Researcher: This site mixes greasy side chains with charges and backbone groups, so a binder has to cover nonpolar surface without stranding polar atoms. The target is an SH3 domain-containing protein from Streptomyces, and the binder is a nanobody.

Target sequence: MKFTKRISAVAATTALLAGLGGTVGATSASAAGPCDRPSVTNNSSAYGYFLGDYHLKTAPAAECGNVASVKKGAKFYVWCAVENYYGHVWVYGRLDGTNTKGWESGDNVSYESGSLKHC

Starting nanobody: EVQLVESGGGLVQPGGSLRLSCAASGFSFILSGMSWVRQAPGKGLEWVATIRFLGDRTDYVDSVKGRFTISRDNAKKSLYLQMNSLRAEDTAVYYCAKPDKDRPFDESRGQGTLVTVSS

Here is the predicted structure of the unmutated complex.
Amino acid sequence: MKFTKRISAVAATTALLAGLGGTVGATSASAAGPCDRPSVTNNSSAYGYFLGDYHLKTAPAAECGNVASVKKGAKFYVWCAVENYYGHVWVYGRLDGTNTKGWESGDNVSYESGSLKHC
Amino acid sequence: EVQLVESGGGLVQPGGSLRLSCAASGFSFILSGMSWVRQAPGKGLEWVATIRFLGDRTDYVDSVKGRFTISRDNAKKSLYLQMNSLRAEDTAVYYCAKPDKDRPFDESRGQGTLVTVSS
Repeated sequence: MKFTKRISAVAATTALLAGLGGTVGATSASAAGPCDRPSVTNNSSAYGYFLGDYHLKTAPAAECGNVASVKKGAKFYVWCAVENYYGHVWVYGRLDGTNTKGWESGDNVSYESGSLKHC
Repeated sequence: EVQLVESGGGLVQPGGSLRLSCAASGFSFILSGMSWVRQAPGKGLEWVATIRFLGDRTDYVDSVKGRFTISRDNAKKSLYLQMNSLRAEDTAVYYCAKPDKDRPFDESRGQGTLVTVSS
């Protein structure tokens, strides 16, 4: 059981939703799996570059389906961000020069400029 | 490489105040939630506080509510913990923590800064 750390995704997510760390629990009412797709909005003026060769994902977790391959250094226009099922920040956006849109881990993007907002 | 460097610890009398800082590098700071955790002598890690990546929500363990304030400066890539009304039971090594993208429910931590609350 890895719930002795209250900063785990469960504790952080619960605290954000419930205002008490962990005790009101999984009232993340959707309780959906890591590949449920949040609503997205193009409400940010942010961009960044991929730090390596990755895949854009259909939903905000590494285990979810692929939309496209991306190359290190490609520019990514960030529309919005969420904390995913595991409490990690994922961004949704569009590849520069394309209509391709998808999710990427915040750790895989060198955030360069602009305002960033929740989805 | 993720680097987190905590500072600002020291010896303080009960009722006193300290401000901890954490300098972050090697990742896109704005694309990560951040936490403070602590370890009292001979005990396990305890979650203290969490702040969302935009700084718009904070959560605290009950024992520090009203006394501690977590904050972040995304432009300076820095995380802070203002600790007021310190008590002997607050004595611990304090760590800045970031979720690890490669392992759900895990985190990266710095080397910590020691806070000793003693008469």

Modeller: All structures and outcomes here are computed from predicted interfaces, not measured. Numbering runs sequentially along each chain, not by an antibody scheme. Each step is compared with the incumbent, the best design so far.

Researcher: The first step pairs S28P in CDR1 with R52K in CDR2. Ser28 hydrogen-bonds to the backbone of target Val109 and Tyr111, and Arg52 rests against target Glu83 and His118. Is tighter binding predicted?

Modeller: No, far weaker in the prediction, with no reliable pose. Proline lacks serine's hydroxyl and constrains the loop, a plausible cause, though the two mutations can't be separated.

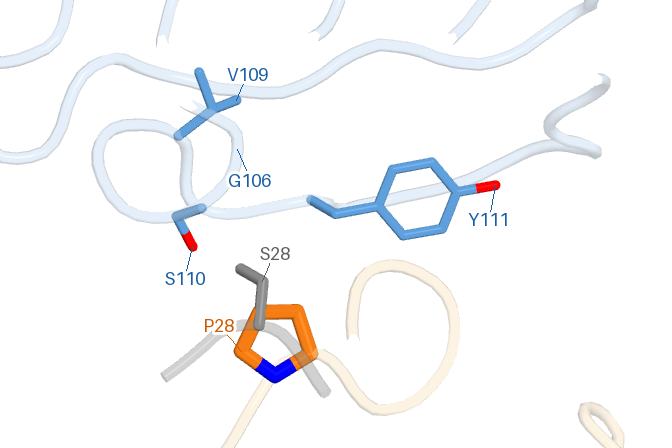
S28P, with the old side chain gray, the new one orange, and target Gly106, Val109, Ser110 and Tyr111 blue. In every panel, a dashed line is a polar contact in that particular model; the discussion ignores those that don't recur across predictions.

Researcher: In CDR3, Pro99 lies against target His88. Does P99Y show enhanced predicted affinity?

Modeller: No, predicted affinity is greatly diminished, and the binder's placement becomes uncertain. The loop may need proline's rigidity or lack room for tyrosine.

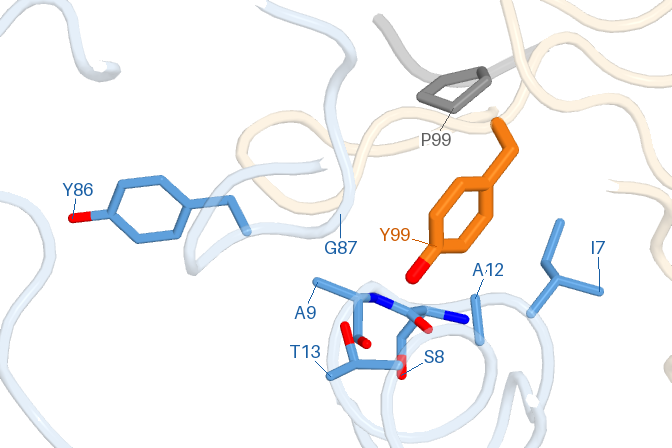
P99Y laid onto the earlier pose, near target Ile7, Tyr86 and Gly87.

Researcher: Also in CDR3, Lys101 touches target Asp107 and hydrogen-bonds to Asn108, while Phe105 meets target Ser8, Ala9 and Tyr86. With K101S and F105T, should we expect improvement?

Modeller: No, expect no meaningful change. In a shifted pose, Ser101 touches target His88 and hydrogen-bonds to target Ser105 and Asp107, while Thr105 only grazes target Lys2. Binder Asp56 gains a hydrogen bond to target His118, but binder Asp100 nears the like-charged target Asp107. Gains and losses may cancel.

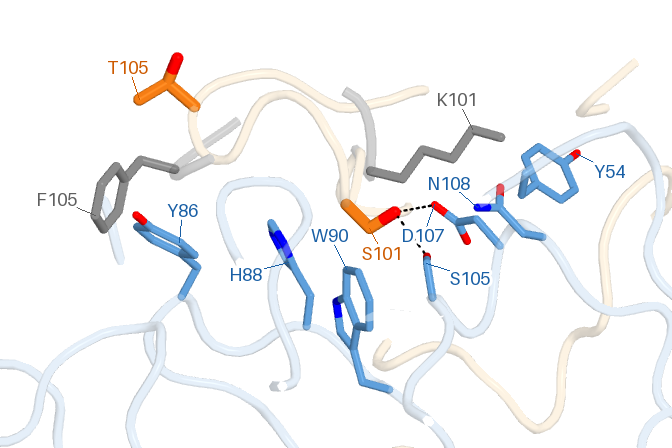
K101S and F105T with target Tyr86, His88, Ser105, Asp107 and Asn108.

Researcher: In the incumbent, CDR2's Asp56 has no steady target contact. What is the expected outcome of D56Y?

Modeller: Binding is likely impaired, and no dependable pose emerges. The incumbent's contacts don't explain this loss.

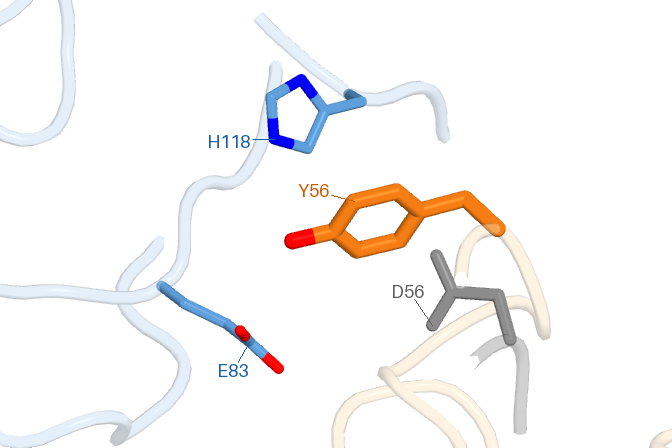
D56Y beside target Glu83 and His118.

Researcher: Suppose S28I replaces the serine bonded to the target backbone, and F105L the ring against target Ser8, Ala9 and Tyr86. What happens to binding?

Modeller: Predicted binding decreases, with no trustworthy pose. Like proline, isoleucine has no hydroxyl for those hydrogen bonds, although Leu105 may share the blame.

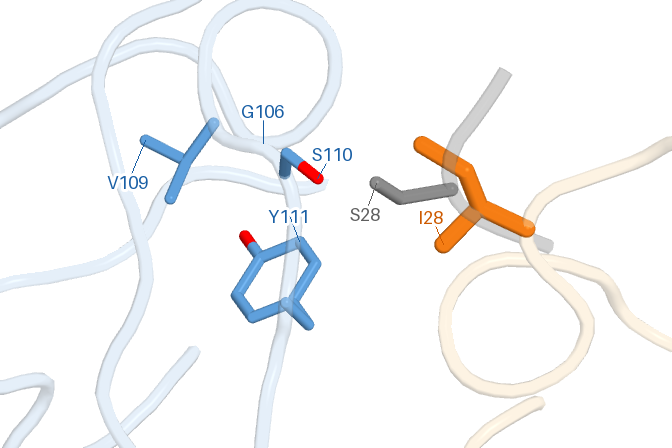
S28I near target Val109, Ser110 and Tyr111.

Researcher: What would you anticipate from R52H, at the arginine touching target Glu83 and His118?

Modeller: Essentially no change in predicted binding. His52 still reaches target Glu83 but not His118, and the pose moves, parting binder Pro99 from target His88. Arginine itself seems dispensable.

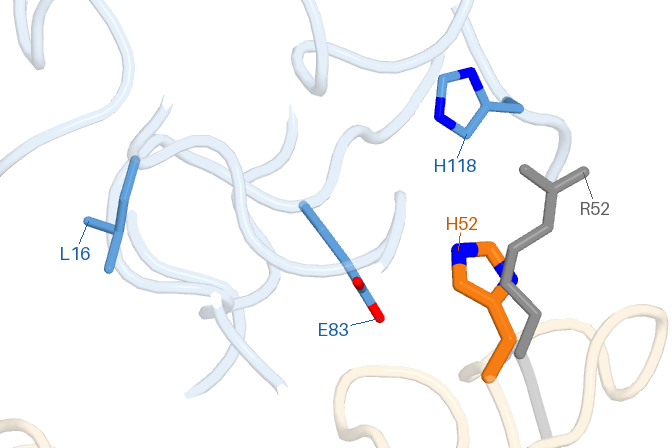
R52H with target Leu16, Glu83 and His118.

Researcher: CDR1's Ile30 sits against target Tyr111 and Leu116. Is the I30F variant predicted to bind more tightly?

Modeller: No, it is modelled as binding far less tightly, without a settled pose. Both side chains are hydrophobic, so the ring's size or shape is probably the trouble.

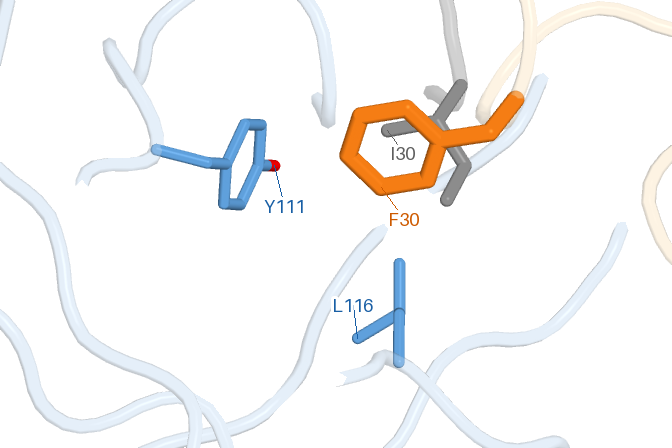
I30F beside target Tyr111 and Leu116.

Researcher: CDR2's Arg57 has no steady partner, and binder Lys101 engages target Asp107 and Asn108. Do R57K and K101R together enhance computed affinity?

Modeller: No, computed affinity is comparable, so the start remains the incumbent. Despite a shifted pose, Arg101 keeps the same partners and Lys57 has none. Both swaps preserve positive charge, which may explain the tolerance.

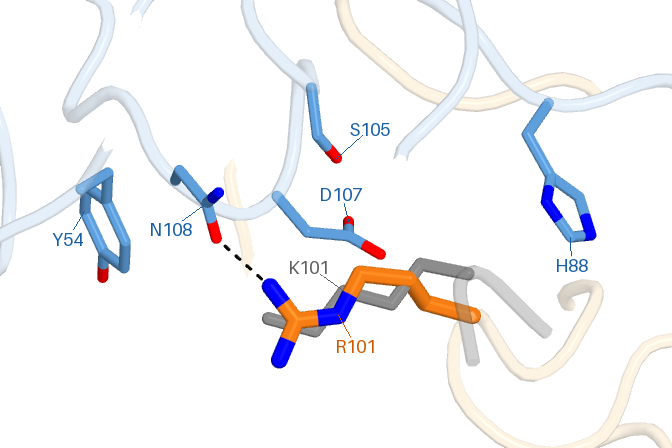
K101R with target His88, Asp107 and Asn108.

Researcher: CDR1's Leu31 touches target Gly106 and Tyr111, and binder Phe105 still meets target Ser8, Ala9 and Tyr86. Should we expect L31F with F105Y to improve the binder?

Modeller: Yes, a large improvement is expected, and this becomes the incumbent. As the pose adjusts, Phe31 keeps leucine's partners and adds target Val91, Val109 and Leu116, while binder Ser28 settles against target Tyr111. Tyr105 only brushes target Ser8 and Tyr86. Fuller hydrophobic packing by Phe31 is a plausible reason, but the pair doesn't isolate it.

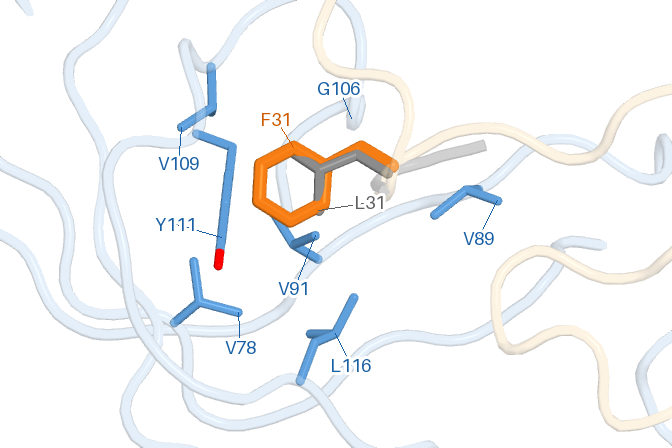
L31F among target Val91, Gly106, Val109, Tyr111 and Leu116.

Researcher: CDR2's Phe53 nestles among target Ala81, Glu83, Val89, Leu116 and His118. How should F53W compare with the incumbent?

Modeller: Binding is predicted to be severely impaired, and the pose is unresolved. The larger indole probably doesn't fit where the phenyl ring sits.

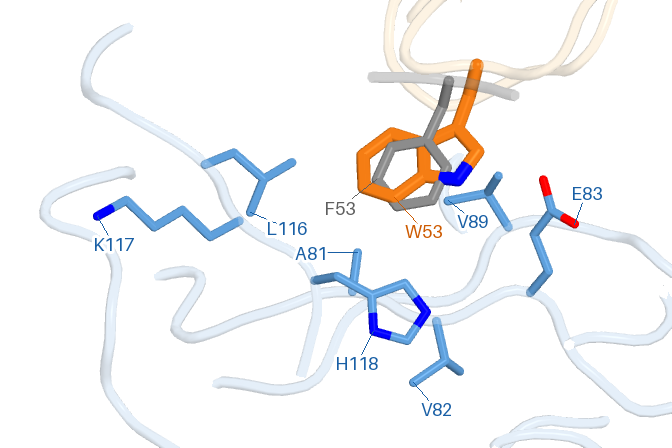
F53W among target Ala81, Glu83, Val89, Leu116 and His118.

Researcher: Binder Arg52 now touches only target Glu83. What happens to binding with R52S?

Modeller: Predicted binding increases, and Ser52 is carried forward. It hardly reaches target Glu83, but in the shifted pose the backbone of binder Phe53 hydrogen-bonds to that glutamate. Binder Asp56 also bonds to target His118, and binder Phe31 reaches target Ser110. A small residue may let its neighbours approach in a way histidine doesn't.

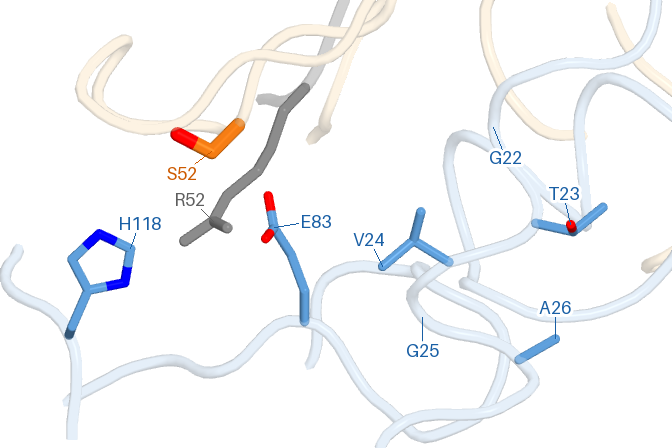
R52S near target Glu83, His118 and the stretch from Gly22 to Ala26.

Researcher: Binder Phe53 now has that backbone bond as well as its earlier packing. What would you anticipate from F53V?

Modeller: A steep decline in predicted binding, with no convincing pose. Valine is probably too short to span the patch. Since tryptophan also fares badly, the size requirement looks narrow.

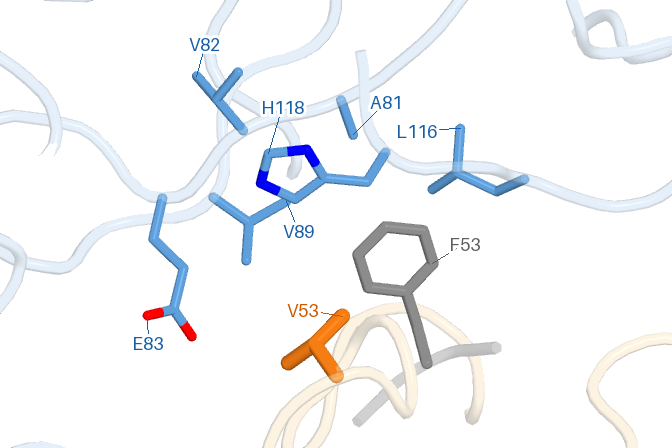
F53V among target Ala81, Glu83, Val89, Leu116 and His118.

Researcher: Binder Asp56 touches and hydrogen-bonds to target His118, and CDR3's Asp106 forms a salt bridge with target Lys2. Do D56S and D106Q give tighter modelled binding?

Modeller: No, modelled binding is weaker. Neither new residue holds a steady contact, and the pose shifts, taking binder Phe31 off target Ser110. Losing the polar contacts may be responsible, though each mutation's share is unknown.

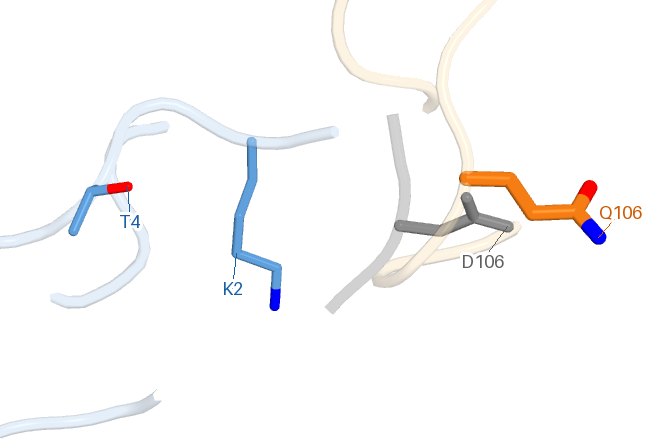
D106Q beside target Lys2 and Thr4.

Researcher: Now take S35L, at a CDR1 serine with no steady contact, with D106G, at the aspartate paired with target Lys2. Is predicted affinity enhanced?

Modeller: Yes, predicted affinity is enhanced, and both mutations join the incumbent. In a shifted pose, binder Leu35 and Thr50 meet target Ile7, and binder Phe53 adds target Lys117, while binder Phe31 leaves target Ser110. Gly106 merely skims target Lys2 and Thr4, so the salt bridge appears expendable. New packing or a more flexible CDR3 could explain the gain.

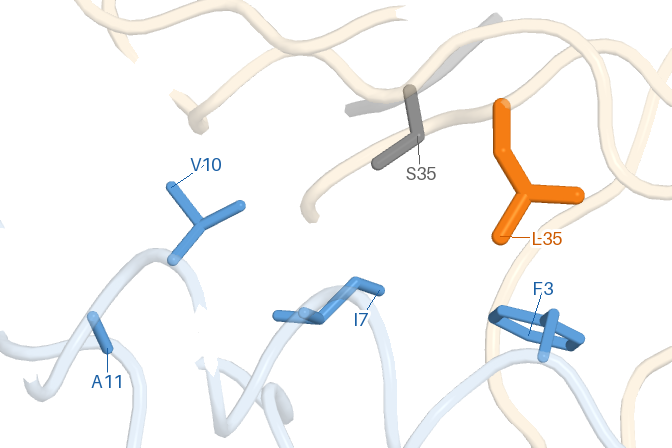
S35L near target Phe3, Ile7, Val10 and Ala11.

Researcher: If L35K replaces that leucine against target Ile7, should we expect improvement?

Modeller: No, expect no meaningful change. Lys35 has no steady partner, and binder Thr50 also loses target Ile7. That packing seems to count for little, which hints that Gly106 mattered in the previous step.

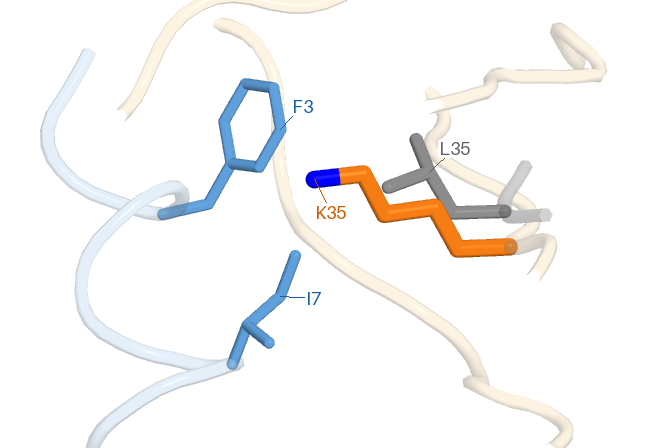
L35K beside target Phe3 and Ile7.

Researcher: Binder Asp56 bonds to target His118, while binder Arg57 now leans on that histidine and forms a salt bridge with target Glu83. What is expected of D56Y with R57G?

Modeller: Greatly impaired binding is expected. Tyr56 holds no steady contact, and Gly57 scarcely reaches target Thr14. The pose moves, separating binder Phe53 from target Lys117 and binder Tyr105 from target Thr4. Dismantling the polar network around target His118 and Glu83 is the likely cost.

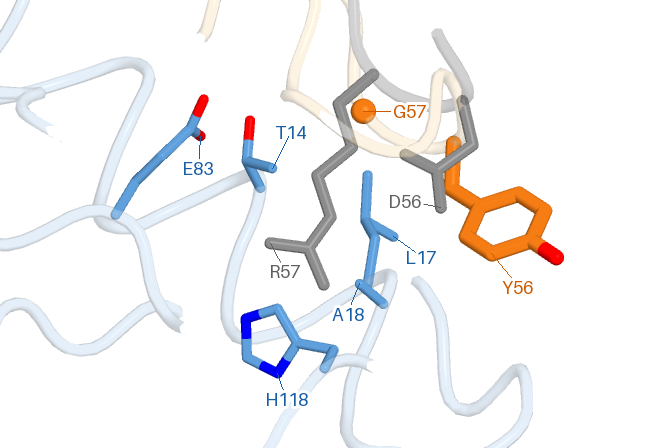
R57G and D56Y with target Thr14, Glu83 and His118.

Researcher: CDR3's Asp100 makes only glancing contact with target His88 and Asp107. What happens with D100Y?

Modeller: Predicted binding stays put. Tyr100 makes a backbone hydrogen bond to target His88, but as the pose shifts, binder Pro104 loses its own, and binder Tyr105 leaves target Tyr86. It looks like an even trade.

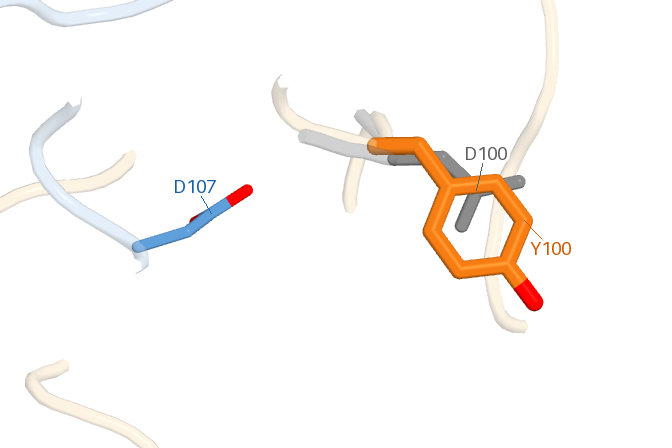
D100Y near target Asp107, with the old binder laid onto the new pose.

Researcher: Binder Phe31 contacts target Val91, Gly106, Val109, Tyr111 and Leu116. What would you anticipate from F31I?

Modeller: A large predicted decline. Ile31 touches only target Val89, Gly106 and Tyr111, and the altered pose strips binder Ser28 of its hydrogen bonds and packing. New contacts from binder Arg57, Pro99 and Asp100 don't compensate. This single mutation supports the idea that the ring fills the patch and helps position CDR1.

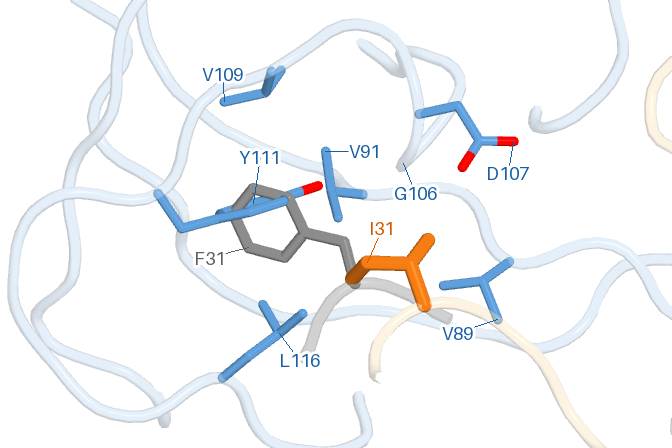
F31I among target Val89, Val91, Gly106, Val109, Tyr111 and Leu116.

Researcher: CDR2's Asp59 has no steady partner, and CDR3's Glu107 only grazes the target's first three residues. With D59W and E107L, is tighter binding predicted?

Modeller: No, it is predicted to be about as tight. Trp59 touches target Gly21, and Leu107 hydrogen-bonds to target Ile7, backbone to backbone. The shifted pose costs binder Trp47, Thr50 and Phe53 their contacts with target Arg6, Ile7 and Lys117, respectively, perhaps offsetting the gains.

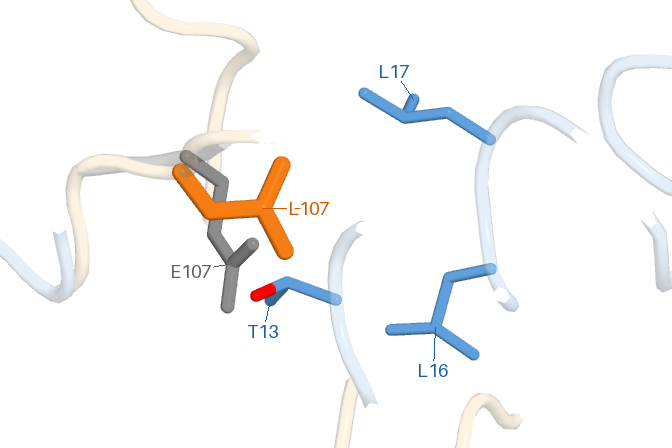
E107L near target Thr13, Leu16 and Leu17, with the old binder laid onto the new pose.

Researcher: Which design ranks best overall?

Modeller: The incumbent carrying L31F, S35L, R52S, F105Y and D106G. It is predicted to bind far better than the start, with a confidently modelled interface.

Its sequence: EVQLVESGGGLVQPGGSLRLSCAASGFSFIFSGMLWVRQAPGKGLEWVATISFLGDRTDYVDSVKGRFTISRDNAKKSLYLQMNSLRAEDTAVYYCAKPDKDRPYGESRGQGTLVTVSS

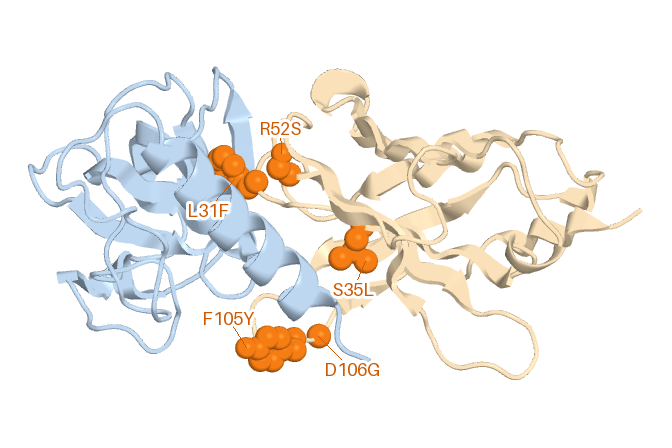
The whole final complex, with the target pale blue, the binder pale orange and side chains that differ from the start as orange spheres.

Researcher: So what does this target want from a binder?

Modeller: The predictions favor two phenylalanines on the binder: Phe31 against target Val91, Val109, Tyr111 and Leu116, and Phe53 against target Ala81, Val89, Leu116 and His118. Hydrophobicity alone seems insufficient, since isoleucine at 31, valine or tryptophan at 53, and phenylalanine in place of Ile30 all rank far lower.

Around that core, they favor binder Ser28 for bonding to the target backbone, a small serine at 52, Asp56 and Arg57 facing target His118 and Glu83, and proline over tyrosine at binder position 99. The evidence at 28 and 57 comes only from paired mutations. Binder positions 35, 59, 100, 101, 105 and 107 look more tolerant, and 106 need not be acidic. The predictions argue against resizing the two rings or stripping their polar surroundings, and show little return from peripheral contacts that merely displace others.